Target, a type II toxin-antitoxin system RelE/ParE family toxin from Mesorhizobium: MRRLIFAAQAETDLEAITEHIAKDNPFRAVTFLQELRSACFELRAMPERYSLIPRYQSSGIRRRVHDNYLIFFHVGTDTVEILHVLHGAMDYEQILFPGA

Starting design, a 92-residue minibinder: SGKERKKLLEEVRRLLLLFKFEDRMDAAFEKGLEIVGEEHKAKLDKFVDSAVADYKKLLEEVEDEEEADRKAKEFEKKAAKAMDEFVEKLAQ

Predicted structure:
Amino acid sequence: MRRLIFAAQAETDLEAITEHIAKDNPFRAVTFLQELRSACFELRAMPERYSLIPRYQSSGIRRRVHDNYLIFFHVGTDTVEILHVLHGAMDYEQILFPGA
Amino acid sequence: SGKERKKLLEEVRRLLLLFKFEDRMDAAFEKGLEIVGEEHKAKLDKFVDSAVADYKKLLEEVEDEEEADRKAKEFEKKAAKAMDEFVEKLAQ
Repeated sequence: MRRLIFAAQAETDLEAITEHIAKDNPFRAVTFLQELRSACFELRAMPERYSLIPRYQSSGIRRRVHDNYLIFFHVGTDTVEILHVLHGAMDYEQILFPGA
Repeated sequence: SGKERKKLLEEVRRLLLLFKFEDRMDAAFEKGLEIVGEEHKAKLDKFVDSAVADYKKLLEEVEDEEEADRKAKEFEKKAAKAMDEFVEKLAQ
């Protein structure tokens, strides 16, 4: 089983999502943060079952859907690195591949 | 109520602090393990588990939010330094 690592920007994403939800529903913010983190940790097992990003397959970046959010990650030899957690409505291609 | 909402928001914030610290310590564990090797894994596991437990206790015991932030930042700096020193000792 691979080890899970959060990139700094992914930590920032999780904080922003949690704080956004907490403005209206702090209880849901707690439960949703726990759900997102659980979905991230599940990627330690069989992470390659999740698709590469269309048109950017050479990047090696994969995505998992959780509700309205996309968990973007890279599978290394012994690790899974969470790169970003972004709302599906965002222009995430610009965030992940700036200048591309 | 306003009181209940404020307490829930404080709980959210403390949970975010805890998870960030856990993630940081997990990253430090992985980096340390690469340096010292698998034979020292149990020592690194114990160090990380103890630091996380102490951090969690700090967040539970300090009621004032500003004081909790200050103490959490100090603890984070000390834990990172202690981890580096522990890894260095194991690598000798």

The site has a helical part and a strand part. The target's helices present nonpolar residues such as P26, V30 and L33, along with the charged E11, E15 and R37, while its strand runs from R3 to F6. The binder's first helix spans both, with L8, L9, V12, L15, L16 and F19 against the helices and D23, D26 and E30 toward the strand.

All structures and binding effects described here are computed, and none has been measured. Each variant is compared with the parent sequence, meaning the best design up to that point. Replacements are always in the binder.

## Variant 1: L15I+L16Q

Calculations indicate that L15I+L16Q disfavors complex formation. In the parent sequence, binder L15 rests on target V30, and binder L16 lies against target E15, T18 and L33. The variant cannot be placed reliably on the target, so its contacts are unknown. A polar glutamine may suit this patch less well than leucine, but the two replacements are not tested separately. Both leucines stay.

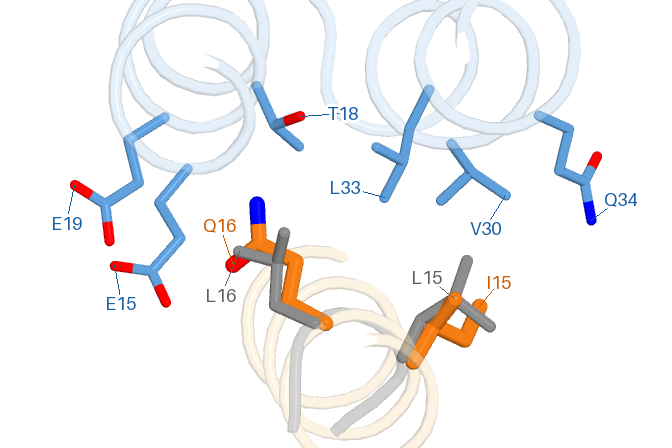
L15I+L16Q laid onto the parent's pose, with old side chains in gray, new ones in orange, and target residues including E15, T18, V30 and L33 in blue. Each close-up shows one of several predicted models, with close polar atoms joined by dashes; the description keeps to bonds found in a majority of the models.

## Variant 2: D23N

For D23N, predicted binding is greatly improved. Binder D23 forms a salt bridge with target R37, but also sits near the negative charge of target E11. Asparagine gives up the salt bridge, keeps the contact with target F6 and hydrogen-bonds to target E11. The likely lesson is that a neutral amide of similar size turns repulsion into attraction. Packing also shifts elsewhere, with binder L8 reaching target F27 and binder F19 trading target L33 for F6. D23N joins the parent sequence.

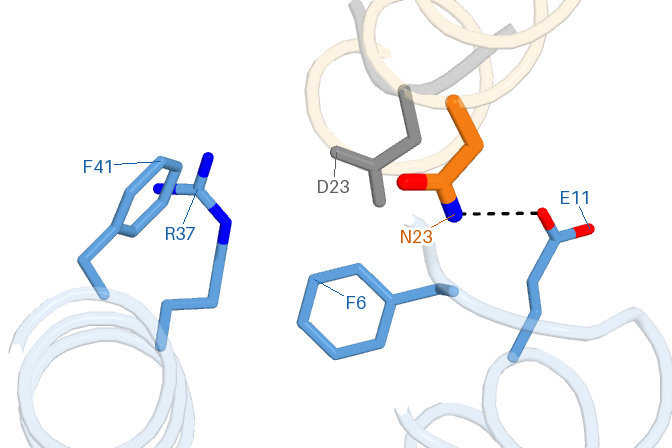
D23N with target F6, E11, R37 and F41.

## Variant 3: N23M

With N23M, the binder is predicted to underperform the parent sequence by a wide margin. Methionine still touches target F6, but its side chain cannot donate a hydrogen bond to target E11. The salt bridge from binder E30 to target R3 also disappears. Being uncharged thus seems insufficient at position 23, and asparagine stays.

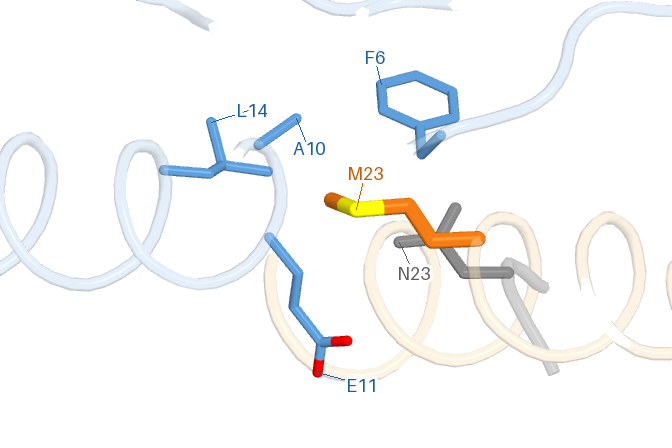
N23M with target F6, A10, E11 and L14.

## Variant 4: D26N

Carrying D26N, the binder forms a stronger modelled interaction than the parent sequence does. Binder D26 makes a salt bridge with target R3. Asparagine instead lies against that arginine and hydrogen-bonds both to it and to the backbone of target L4. Binder N23 also gains a hydrogen bond to the backbone of target F6, although binder E30 loses its salt bridge with target R3.

An amide can both donate and accept hydrogen bonds, which probably suits an exposed strand better than a carboxylate does. D26N is carried forward.

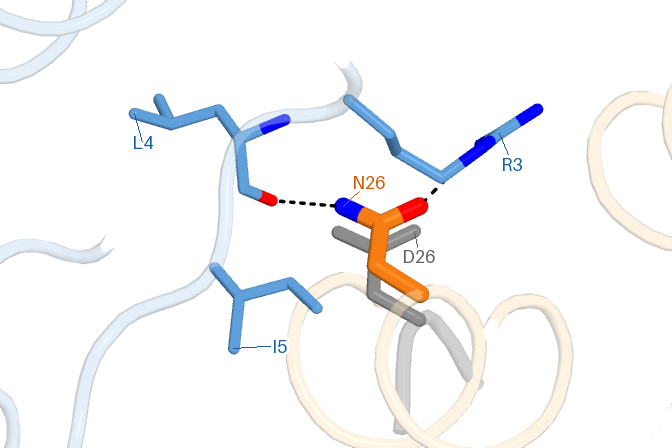
D26N beside target R3, L4 and I5.

## Variant 5: E11Q

Against the parent sequence, E11Q is predicted to tie on binding. Binder residue 11 touches target V30 as either glutamate or glutamine. Valine offers no charge to pair with, which may be why neutralizing this acid matters so little. The replacement is not kept.

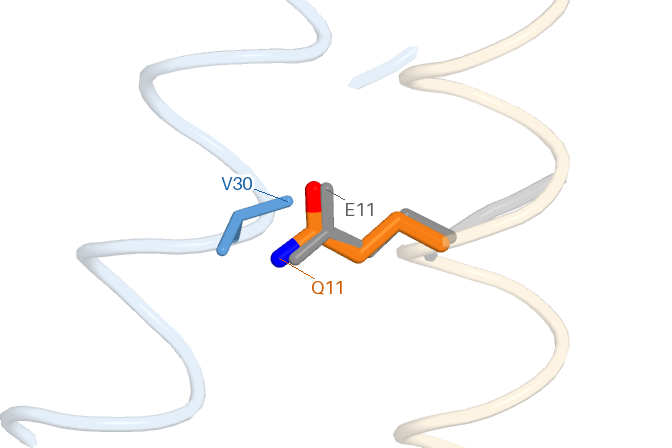
E11Q next to target V30.

## Variant 6: L15K+R24N

L15K+R24N is expected to leave the binder holding the target about as tightly as before. Lysine maintains the contact of binder L15 with target V30, plausibly through the hydrocarbon part of its side chain. Binder R24 has a salt bridge with target E11, which the shorter asparagine hardly reaches. Either that bridge contributes little or the two replacements offset each other. Neither is adopted.

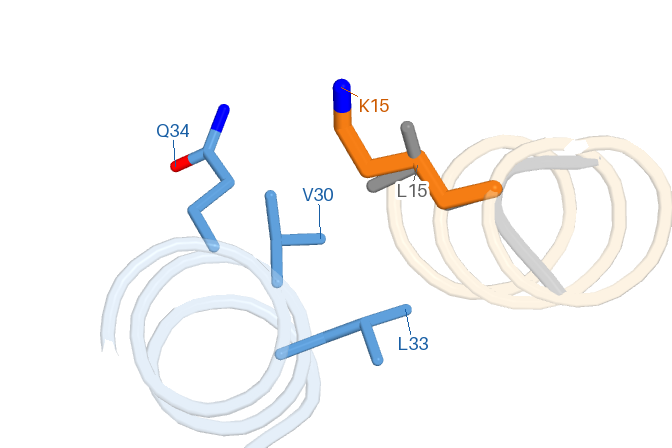
L15K with target V30, L33 and Q34.

## Variant 7: D54N

Calculations indicate that D54N is neutral toward complex formation. Position 54 lies in the binder's second helix, and neither residue makes a lasting contact with the target. The same exchange that helps at positions 23 and 26 has no apparent partner here, and D54 remains.

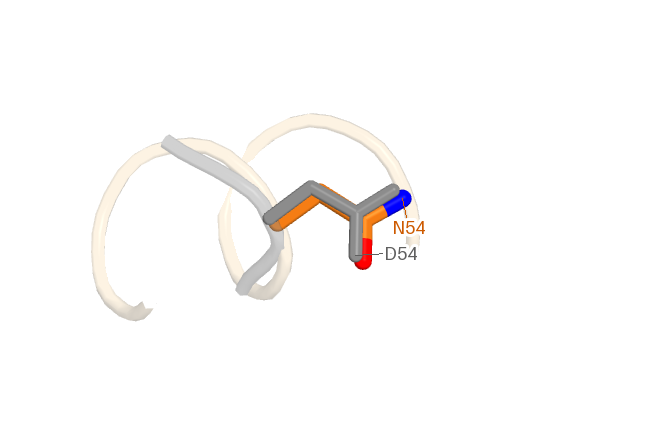
D54N, with no target residue near enough to be drawn.

## Variant 8: E22D+N26W

For E22D+N26W, predicted binding is greatly weakened. The shorter acid at binder position 22 preserves the salt bridge with target R37. Tryptophan at position 26, however, only grazes target L4 and loses the hydrogen bonds to target R3 and the L4 backbone. The charges around target R3 also rearrange: it pairs with binder E30 in place of D45, and the positive binder K41 comes close.

These changes suggest that losing the small amide is the main cost, though the pair does not isolate it. The parent sequence stands.

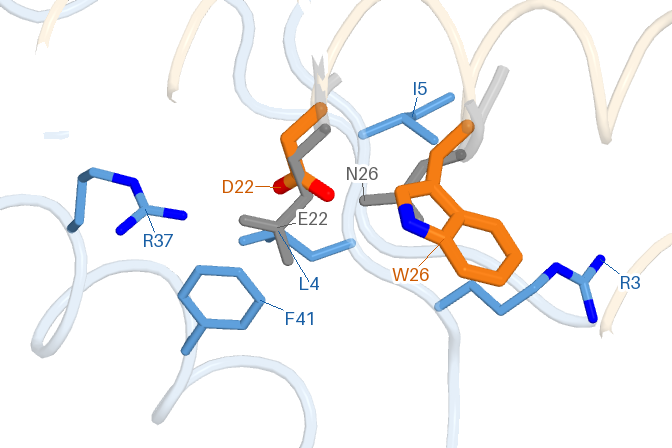
E22D+N26W with target R3, L4, I5, R37 and F41.

## Variant 9: N23F

With N23F, the binder falls short of the parent sequence in predicted binding. Phenylalanine lies against target L4 and F6, but forfeits the hydrogen bonds to target E11 and the F6 backbone. As with methionine, nonpolar bulk seems unable to make up for well-placed polar contacts. N23 is retained.

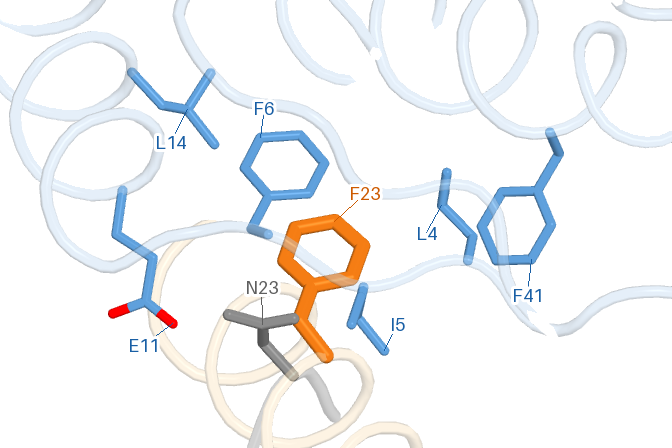
N23F among target residues including L4, F6 and E11.

## Variant 10: V12L+A27K

Carrying V12L+A27K, the binder is predicted to interact more strongly than the parent sequence. Binder V12 touches target A29, and the longer leucine reaches both A29 and V30. Binder A27 scarcely meets target I5, whereas lysine lies along it and hydrogen-bonds to the backbone of target F6. Elsewhere, binder L15 gains a contact with target Q34, while binder L16 loses those with target E15 and T18.

Both replacements plausibly help by reaching surface that the smaller residues miss, but their contributions cannot be separated. Both enter the parent sequence.

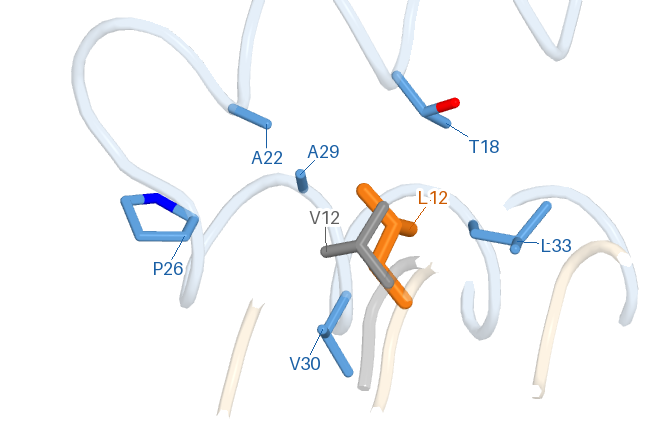
V12L among target residues including P26, A29, V30 and L33.

## Variant 11: L9F+L33P

Against the parent sequence, L9F+L33P loses heavily on computed binding. At binder position 9, the contact moves from target P26 to A22. Binder L33 rests on target D78, while proline makes no persistent contact, and the salt bridge from binder K41 to target D78 is lost too. Proline lacks the backbone hydrogen needed for helical hydrogen bonding, so it may distort this end of the first helix. The bulkier phenylalanine could also contribute. Neither is kept.

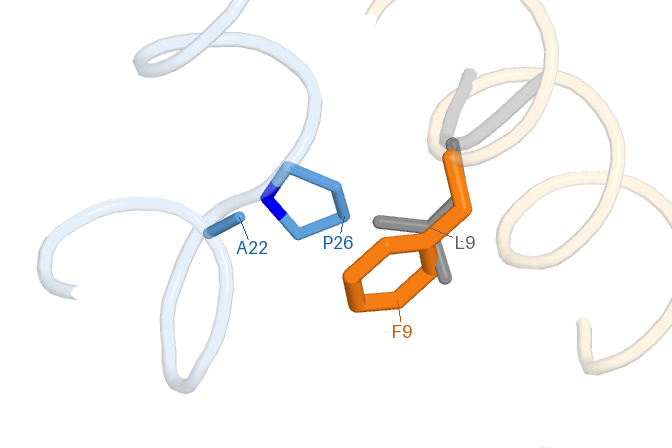
L9F with target A22 and P26.

## Variant 12: E11K

E11K is expected to leave binding about as tight as before. Lysine touches target V30 just as the binder's glutamate does. Negative, neutral and positive side chains have now performed alike here, suggesting that this contact is indifferent to charge. The binder keeps E11.

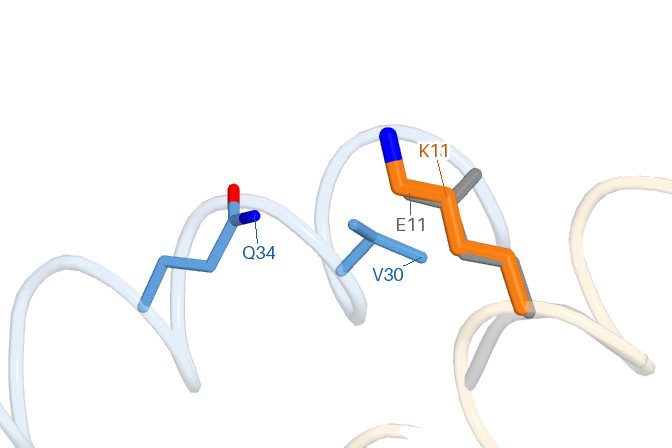
E11K with target V30 and Q34.

## Variant 13: E22Y

Calculations indicate that E22Y disfavors complex formation. Tyrosine finds a contact with target L4 but gives up the salt bridge to target R37, and binder F19 also loses its contact with that arginine. The new packing apparently does not repay these losses, so E22 stays.

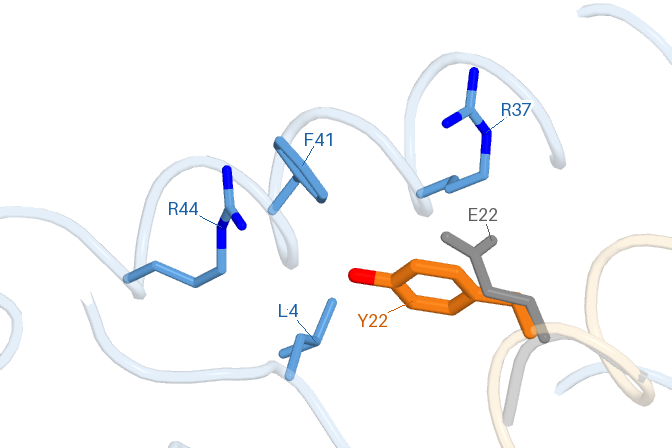
E22Y with target L4, R37, F41 and R44.

## Variant 14: L9V

For L9V, predicted binding is essentially unchanged. Binder L9 sits against target P26, which the shorter valine only brushes. This particular contact seems to add little, perhaps because binder L8 also covers that proline. The parent sequence retains L9.

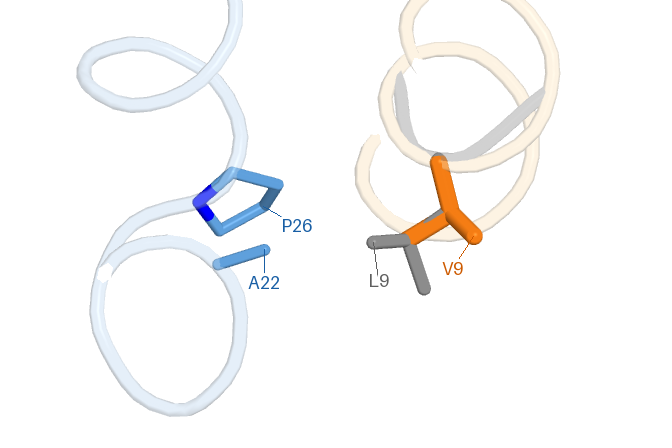
L9V with target A22 and P26.

## Variant 15: E30D

With E30D, the modelled binder performs like the parent sequence. Binder E30 touches target T79 and lies near the negative target D78. Aspartate keeps the former contact and avoids the close approach of like charges. The contacts do not explain why that relief brings no gain, and E30 remains.

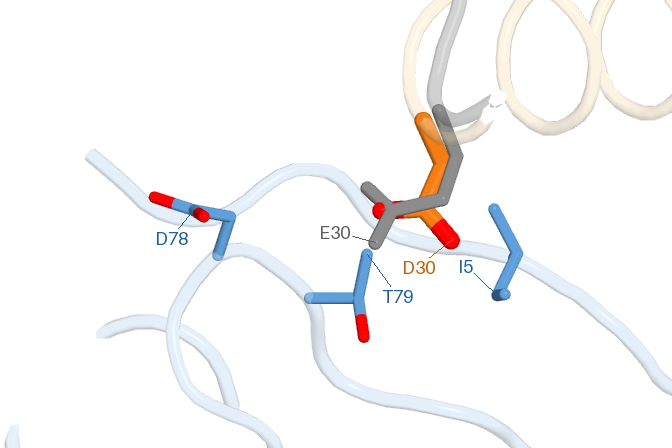
E30D with target I5, D78 and T79.

## Variant 16: R5W+E30A

Carrying R5W+E30A, the binder matches the parent sequence in predicted binding strength. Binder R5 hydrogen-bonds to the backbone of target A22 and K23, whereas tryptophan lies across target K23, D24 and P26. Alanine at binder position 30 removes the charge near target D78 but also most of the contact with target T79. Gains and losses may cancel, or both positions may simply be tolerant. Neither replacement is adopted.

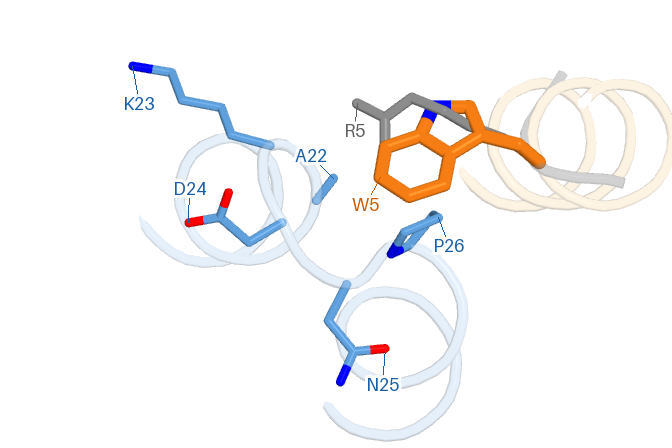
R5W beside target A22 through P26.

## Variant 17: F29Y

Against the parent sequence, F29Y is a predicted tie. Either aromatic ring rests against target R3, and the added hydroxyl finds no evident partner. The binder keeps F29.

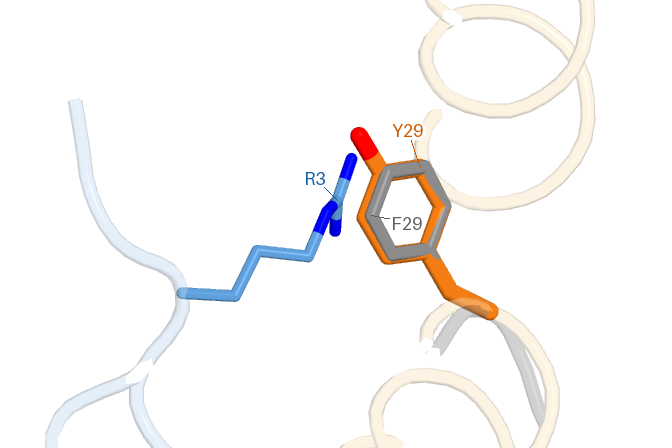
F29Y next to target R3.

## The resulting design and what the target favors

The best design carries V12L+D23N+D26N+A27K and is predicted to bind far better than the starting design, with a confidently modelled interface.

Final sequence: SGKERKKLLEELRRLLLLFKFENRMNKAFEKGLEIVGEEHKAKLDKFVDSAVADYKKLLEEVEDEEEADRKAKEFEKKAAKAMDEFVEKLAQ

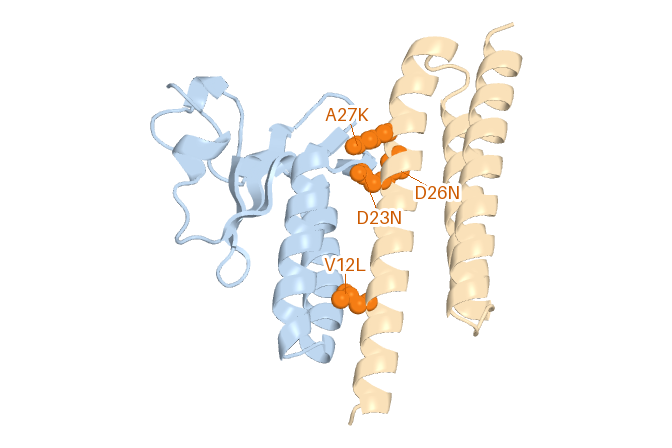
The whole final complex, with the target in pale blue, the binder in pale orange, and the side chains of V12L+D23N+D26N+A27K as orange spheres.

The predictions most clearly favor small, neutral hydrogen-bonding side chains facing the target's strand. Binder N23 links target E11 with the F6 backbone, and binder N26 links target R3 with the L4 backbone. Each outperforms an aspartate that makes a salt bridge. An acid does appear useful at binder position 22, opposite target R37.

Along the target's helices, the favored design presents a nonpolar face made of binder L8, L12, L15, L16 and F19, although L8 and F19 are never varied. The longer side chains of binder L12 and K27 are favored as a pair, the first reaching target A29 and V30 and the second the strand. Binder positions 5, 11, 24, 29, 30 and 54 tolerate the replacements tried without improving, as does position 9 with valine and position 15 with lysine.

The predictions argue against an acid at binder position 23 or 26, large nonpolar residues at 23, and tyrosine at 22. They also suggest caution with glutamine at 16, tryptophan at 26 and proline at 33, though each of these is seen only alongside a second replacement.